Mutating a nanobody against a ferritin-like protein

The target is a ferritin-like domain-containing protein from an Acidobacteriota bacterium.

Target sequence: MLATARAAGVASPALAALTGGKALARTEETDLEILSAALLLEHHAIALYGHGLKLSLFPPGLRAYATEFRGDHQGHRDTQAAIMEERGAVAPVPRDDYDFAHAPAGDDFVRLALEIEIAAQRAYTGLISHIRTSDYLLSAAFILIDEVRHMTVWQRVLGLRIY

Starting nanobody, numbered sequentially rather than by an antibody scheme: EVQLVESGGGLVQPGGSLRLSCAASGRTFSTALMGWFRQAPGKGRELVASIYLIDDIKYYPDSVEGRFTISRDNAKRMVYLQMNSLRAEDTAVYYCAAAEARGRRITESYWGQGTQVTVSS

Co-folded model of the target and the binder:
Amino acid sequence: MLATARAAGVASPALAALTGGKALARTEETDLEILSAALLLEHHAIALYGHGLKLSLFPPGLRAYATEFRGDHQGHRDTQAAIMEERGAVAPVPRDDYDFAHAPAGDDFVRLALEIEIAAQRAYTGLISHIRTSDYLLSAAFILIDEVRHMTVWQRVLGLRIY
Amino acid sequence: EVQLVESGGGLVQPGGSLRLSCAASGRTFSTALMGWFRQAPGKGRELVASIYLIDDIKYYPDSVEGRFTISRDNAKRMVYLQMNSLRAEDTAVYYCAAAEARGRRITESYWGQGTQVTVSS
Repeated sequence: MLATARAAGVASPALAALTGGKALARTEETDLEILSAALLLEHHAIALYGHGLKLSLFPPGLRAYATEFRGDHQGHRDTQAAIMEERGAVAPVPRDDYDFAHAPAGDDFVRLALEIEIAAQRAYTGLISHIRTSDYLLSAAFILIDEVRHMTVWQRVLGLRIY
Repeated sequence: EVQLVESGGGLVQPGGSLRLSCAASGRTFSTALMGWFRQAPGKGRELVASIYLIDDIKYYPDSVEGRFTISRDNAKRMVYLQMNSLRAEDTAVYYCAAAEARGRRITESYWGQGTQVTVSS
């Protein structure tokens, strides 16, 4: 039913390398790696939602949700970028080469957004267990539950069962 | 300023249950996120349960899902953690936490002082 969307920012190589290739020690250096990986996820989601809103790819009745969720991802970006800046690190910038040229419209675009949210929720679930600092841990927990909320809304709109 | 006070910790046998309480007080109870975290000796602090207060959406990591339940009573400004089927691995200091946001950016975080939970035969 749901296909994993490879082009839409499923598993970025950078994120897979940070999380799938080795166990992460709980250090401030590891927190910066997690922040960077999470920021790349947020940049991709922001770009996808922006593309869908700009080209009216969401069903008209769902534009308000899409606008809200894009704003939430912008907040996630801003929170994590601020943490990196406070620690003297440079936050990664969005790519300039996201390829949405063949993105579907309607419910199929909503399914693509849902796949992005599921991937983000899974990534944050794995990353959060390695966060060292309490202030970032709490921020990441807030971001994670936002991803669960986005997933839940899209699943309900698409008539998918939420078990 | 928001103050969080945990209670309900104690000694319990494996398989037992405890209910933790978190009383929130202070300037505002408009925080959108509250959660329970724990820290075992020599280990890092980890998320145990979280709740988005506006629409009651909840999250649990796999290690506690099905055994722990977060809930709230807004009238009393309370958040609870019901812990069932406790295991030795659940031994830790449990902390309540809350986050405040400006717009969609988290700007303040608050932590309680913690309550000890010990699961031991």

Nothing here is tested at the bench; every structure and every effect on binding is a model's prediction.

1. Q: What is the expected binding outcome of Y52->R in the binder's CDR2? A: Probably unchanged binding, so the starting design remains the incumbent. The tyrosine lies against target F142, I145 and R149. Arginine keeps only the I145 contact and adds a salt bridge to target D146, but brings its positive charge close to that of R149. The gain and the costs may simply cancel.

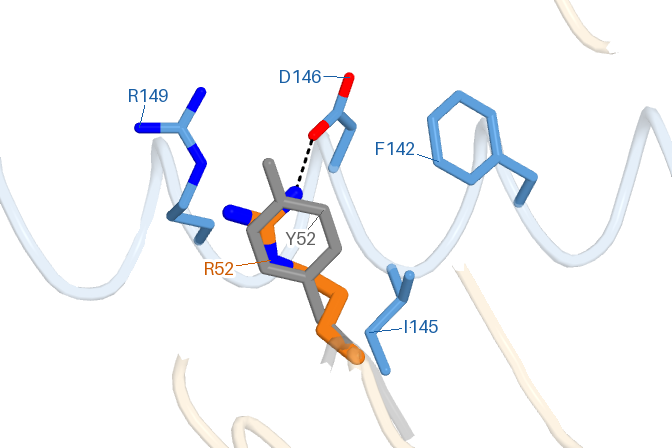
Y52->R beside target F142, I145, D146 and R149, with the old side chain gray, the new one orange and target residues blue, as in all the close-ups. Here and below, any dashes link polar atoms that lie close in one sampled model; the text follows the consensus of the predictions, so the two can differ.

2. Q: Would the Y52->W variant be a stronger or a weaker candidate for binding the target? A: Weaker, the prediction suggests. Tryptophan still meets target F142 and I145, but trades R149 for D146. Elsewhere, binder L33 and A101 gain contacts while binder R105 leaves target T79. Perhaps the bulkier ring sits less comfortably beside an aspartate it cannot pair with as arginine does, though the contacts do not settle this.

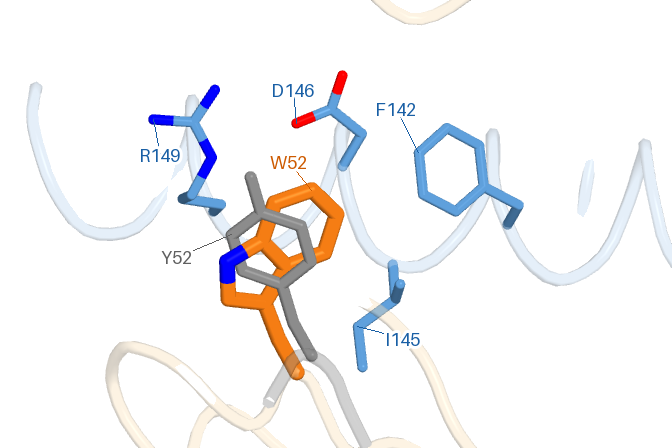
Y52->W with target F142, I145, D146 and R149.

3. Q: Suppose I am considering the L33->E variant, in CDR1. Should it bind better or worse than the incumbent? A: Far worse; predicted binding drops sharply. Leucine rests against target F142, whereas with glutamate the model cannot place the binder reliably, so there are no new contacts to read. A likely cause is that a negative charge suits neither this hydrophobic patch nor the nearby target D146.

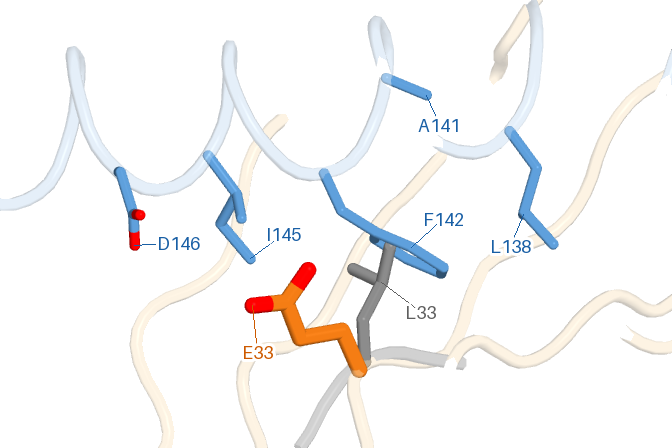
L33->E with target L138, A141, F142, I145 and D146.

4. Q: In your view, does S109->G in CDR3 make the binder stick better? A: No, predicted binding stays roughly where it was. Serine contacts target L138, which glycine only grazes, while binder I57 picks up target V148 and T152. The small serine contact appears dispensable, but the mutation offers no advantage and is not kept.

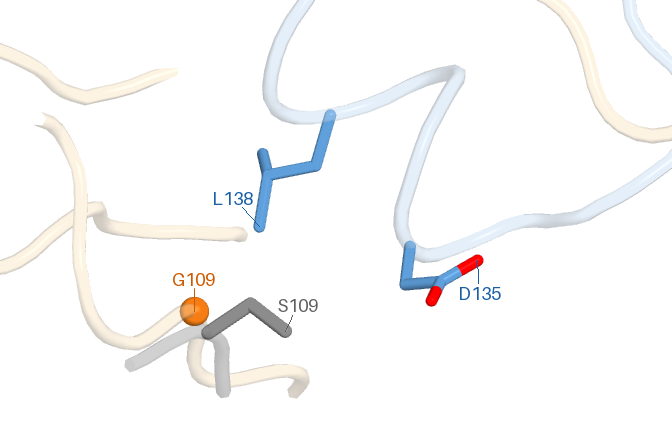
S109->G with target D135 and L138.

5. Q: What is D55->E, in CDR2, expected to do to binding? A: Probably nothing much. The aspartate only brushes target R149, and the longer glutamate finds no lasting partner. Opposite charges near each other do not guarantee a useful salt bridge, particularly at the edge of an interface, where water competes for both.

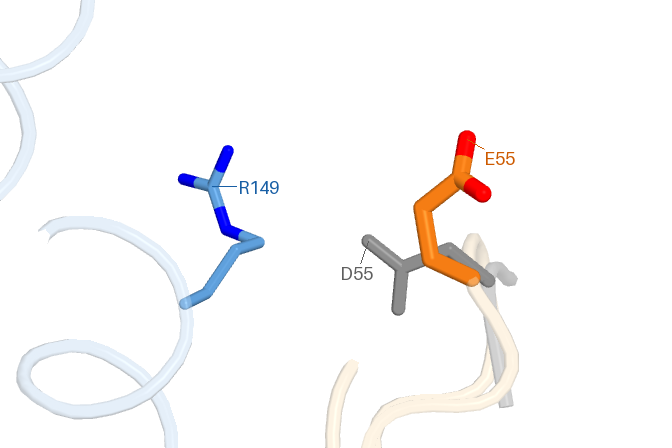
D55->E with target R149.

6. Q: Does R104->I, in CDR3, give a stronger or a weaker candidate? A: Weaker, going by the model. Arginine lies against target G71 and forms a salt bridge with D72; isoleucine reaches only target G75. Its neighbors lose contacts too: binder R105 leaves target D78 and T79, and binder I106 loses its backbone hydrogen bond to T79. A branched, nonpolar side chain may unsettle the loop while offering nothing to replace the charge pairing.

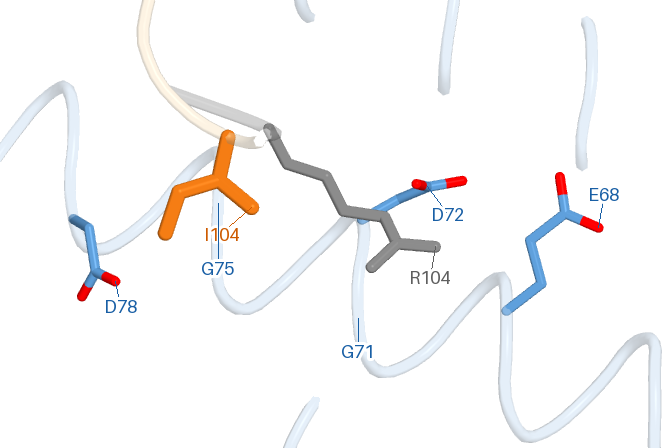
R104->I with target E68, G71, D72, G75 and D78.

7. Q: If I ordered R105->I, one position along CDR3, should I expect better or worse binding than the incumbent's? A: Neither; the prediction is about the same. Arginine lies along target D78 and T79, while isoleucine makes only glancing contact with target T79 and F142. The hydrogen bond from binder I106 to T79 disappears again, so its loss alone probably does not explain step 6. New contacts, including binder L33 with target I145 and binder A101 with target F142, may compensate.

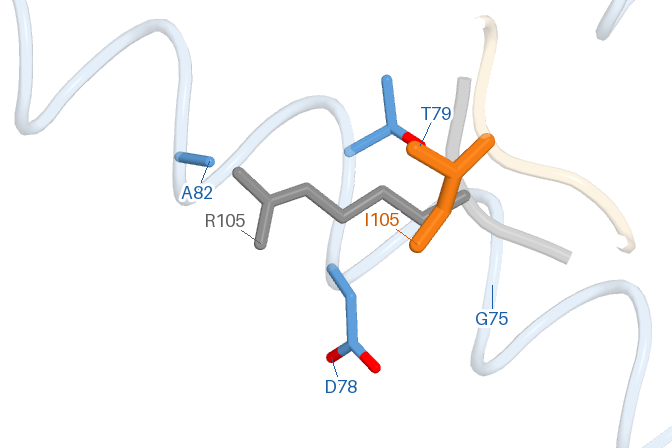
R105->I with target G75, D78, T79 and A82.

8. Q: Would you expect L33->Y to help the binder hold the target? A: Yes, predicted binding improves, and this variant becomes the incumbent. Where leucine meets only target F142, tyrosine reaches F142, I145 and D146, and hydrogen-bonds to D146. Binder I57 also gains target V148. The ring seems to cover more of the hydrophobic patch while its hydroxyl suits the acidic border, a reading that also fits the poor showing of glutamate here.

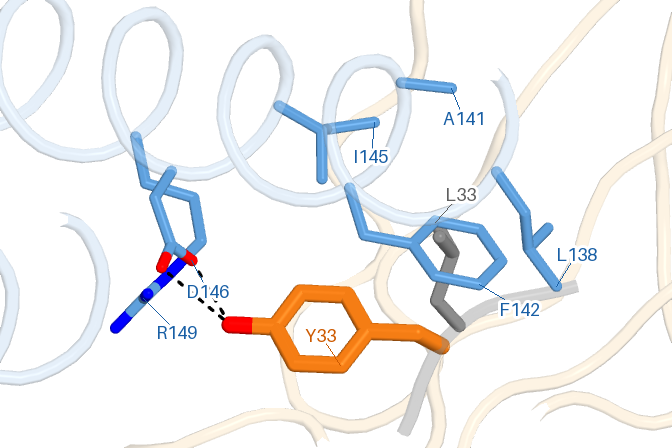
L33->Y with target L138, A141, F142, I145, D146 and R149.

9. Q: With Y33 in place, what is the expected outcome of M34->L in CDR1? A: Probably unchanged binding. Methionine and leucine both only skim target F142. This position usually points into a nanobody's core, which may be why exchanging similar hydrophobic residues matters so little to the interface.

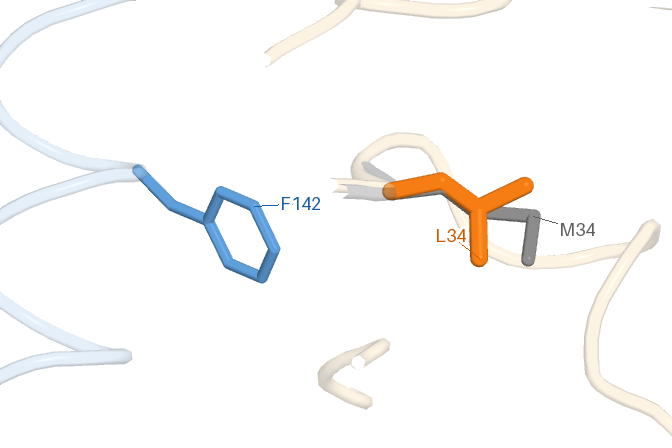
M34->L with target F142.

10. Q: Is A97->M, at the base of CDR3, a stronger or a weaker candidate? A: Much weaker, according to the prediction. Alanine sits against target L138; methionine loses that contact and only grazes target A141. Binder L47 parts from A141, and hydrogen bonds from binder R45 to target R26 and from binder R104 to the backbone of target E68 disappear, though binder A101 and I106 gain target F142. Such scattered changes suggest that the long side chain lacks room and pushes the binder into a different position.

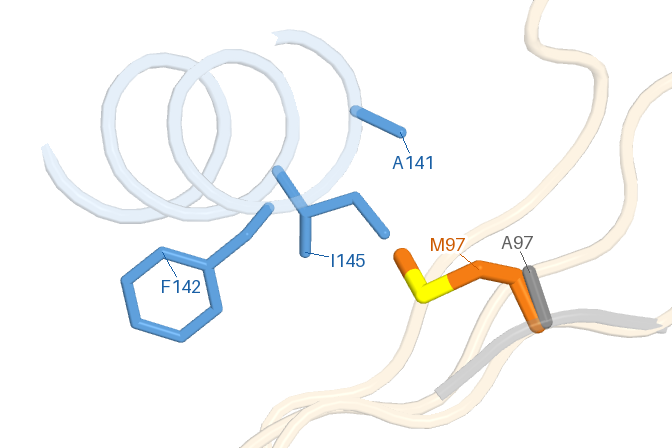
A97->M with target A141, F142 and I145, the old binder overlaid on the new pose.

11. Q: I am weighing I57->L in CDR2. Is it predicted to bind better or worse than the incumbent? A: Neither; it comes out about the same. Isoleucine spans target I145, V148, R149 and T152, and leucine keeps all but T152. Either aliphatic shape seems able to cover this stretch of helix.

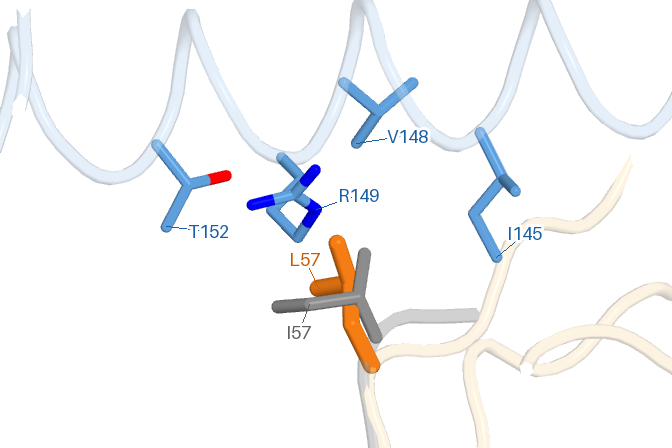
I57->L with target I145, V148, R149 and T152.

12. Q: Do you think D55->S makes the binder stick better? A: No, modelled binding hardly moves. In the incumbent, the aspartate now forms a salt bridge with target R149, which serine reduces to a faint contact. Together with step 5, this suggests that the charge pair contributes little.

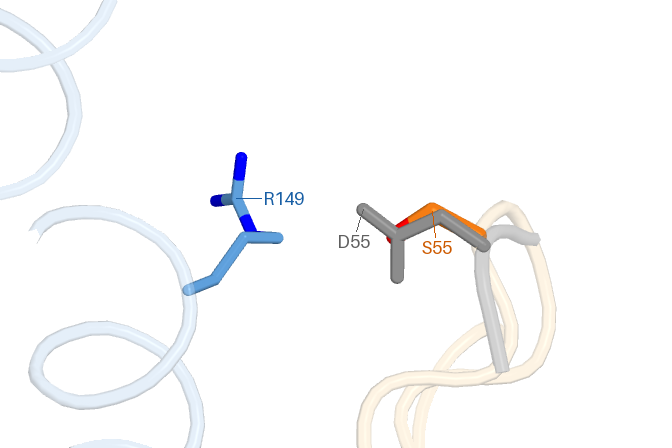
D55->S with target R149.

13. Q: What binding outcome is expected from R105->K? A: Probably no change. Lysine keeps the positive charge and lies along target D78 and T79 just as arginine does. Since isoleucine is also tolerated in step 7, this position appears undemanding.

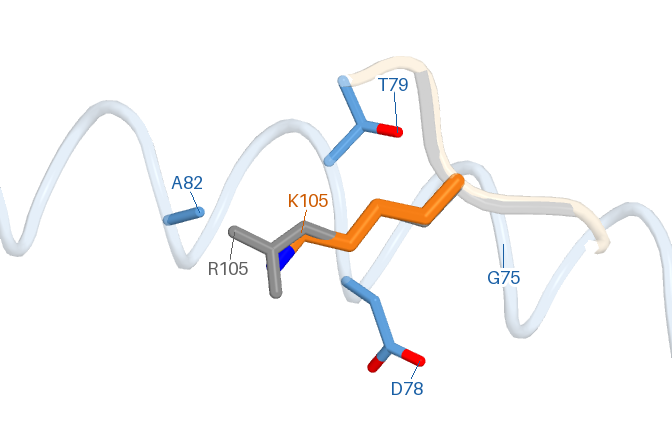
R105->K with target G75, D78, T79 and A82.

14. Q: Would Y59->F, in CDR2, make a stronger or a weaker candidate? A: Neither; the model finds it roughly equivalent. Tyrosine hydrogen-bonds to target T125 and rests on L144. Phenylalanine lacks the hydroxyl for that bond but contacts target T125, L144 and V148. The extra nonpolar contact may make up for the lost bond.

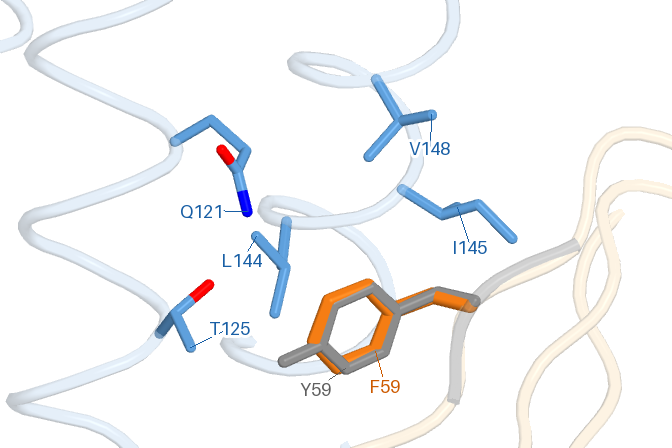
Y59->F with target Q121, T125, L144, I145 and V148.

15. Q: Say I order R104->G. Should it bind better or worse than the incumbent? A: Better; predicted binding improves, and this variant becomes the incumbent. Arginine's salt bridge to target D72, its contact with G71 and its hydrogen bond to the E68 backbone all go. In their place, glycine forms a backbone-to-backbone hydrogen bond with target H76. Binder Y33 gives up target D146, hydrogen bond included, but gains L138 and A141, and binder A101 replaces A99 against target F142. Removing the side chain plausibly lets the loop settle closer to the helix, which the branched isoleucine of step 6 would not allow.

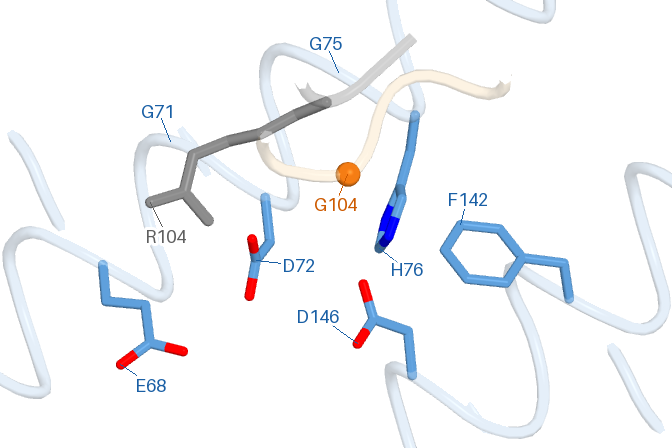
R104->G with target E68, G71, D72, G75, H76, F142 and D146.

16. Q: From here, would you expect G104->Y to tighten the binder's grip? A: No, it makes predicted binding worse. Tyrosine contacts target D72, but the backbone hydrogen bond to target H76 is lost, as is the one from binder I106 to target T79. Bulk again seems to keep the loop from seating, and tyrosine has no positive charge to offer D72 in return.

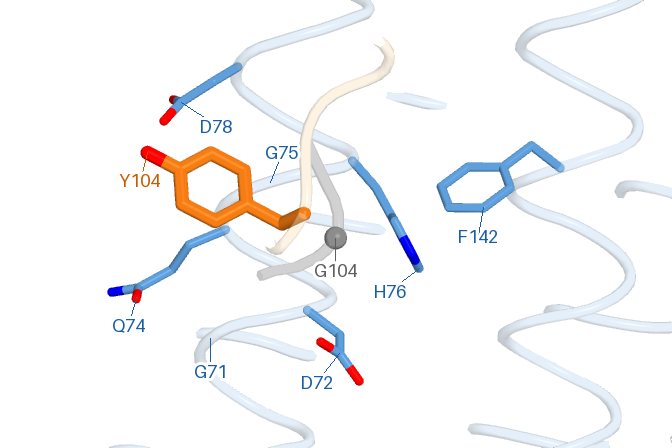
G104->Y with target G71, D72, Q74, G75, H76, D78 and F142.

17. Q: What is the expected binding outcome of Y110->L in CDR3? A: Probably unchanged binding. Both side chains make only marginal contact with target L138. The bond between binder G104 and target H76 disappears without an evident cost, so glycine's advantage may owe more to its size or flexibility than to that one bond.

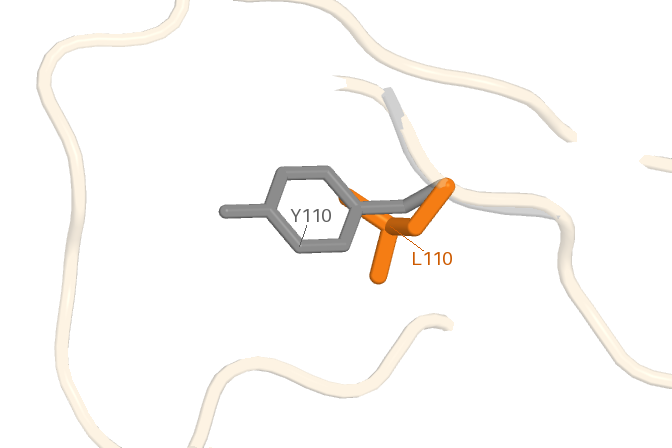
Y110->L, with no target residue near enough to be drawn.

The best design overall carries L33->Y and R104->G. It is predicted to bind better than the start, and its interface is modelled with confidence.

Final sequence: EVQLVESGGGLVQPGGSLRLSCAASGRTFSTAYMGWFRQAPGKGRELVASIYLIDDIKYYPDSVEGRFTISRDNAKRMVYLQMNSLRAEDTAVYYCAAAEARGGRITESYWGQGTQVTVSS

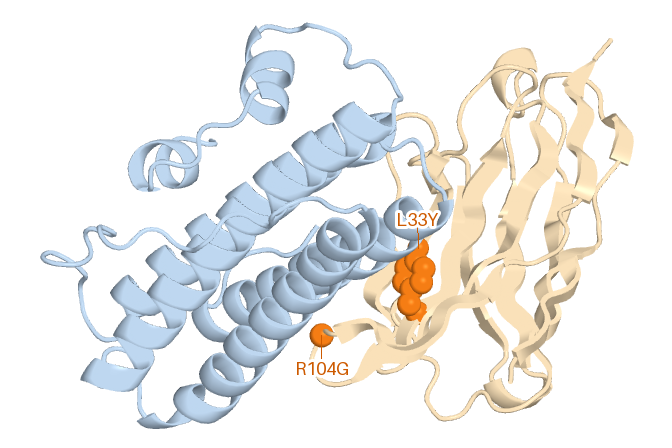
The final complex, with the target pale blue, the binder pale orange and the side chains that differ from the start as orange spheres.

The predictions favor a binder that covers the hydrophobic helical face formed by target L137, L138, A141, F142, L144 and I145. Binder Y33 lies at its center, where tyrosine does better than leucine. Framework residues F37, R45, L47 and W111 hold one side, while CDR2 holds the other with tyrosine or arginine at 52, an aliphatic residue at 57 and an aromatic ring at 59. These framework contacts, like that of binder I106 with target T79, S139 and F142, persist in the final model but are not tested by mutation.

The predictions also favor staying small in two places: alanine at binder 97, against target L138, and glycine at binder 104, beside target H76. They disfavor a negative charge at 33 and methionine at 97 most strongly, and also tryptophan at 52 and isoleucine or tyrosine at 104. Binder positions 34, 55, 105, 109 and 110 tolerate the substitutions tried. On this target, close fit appears to count for more than any single salt bridge or hydrogen bond.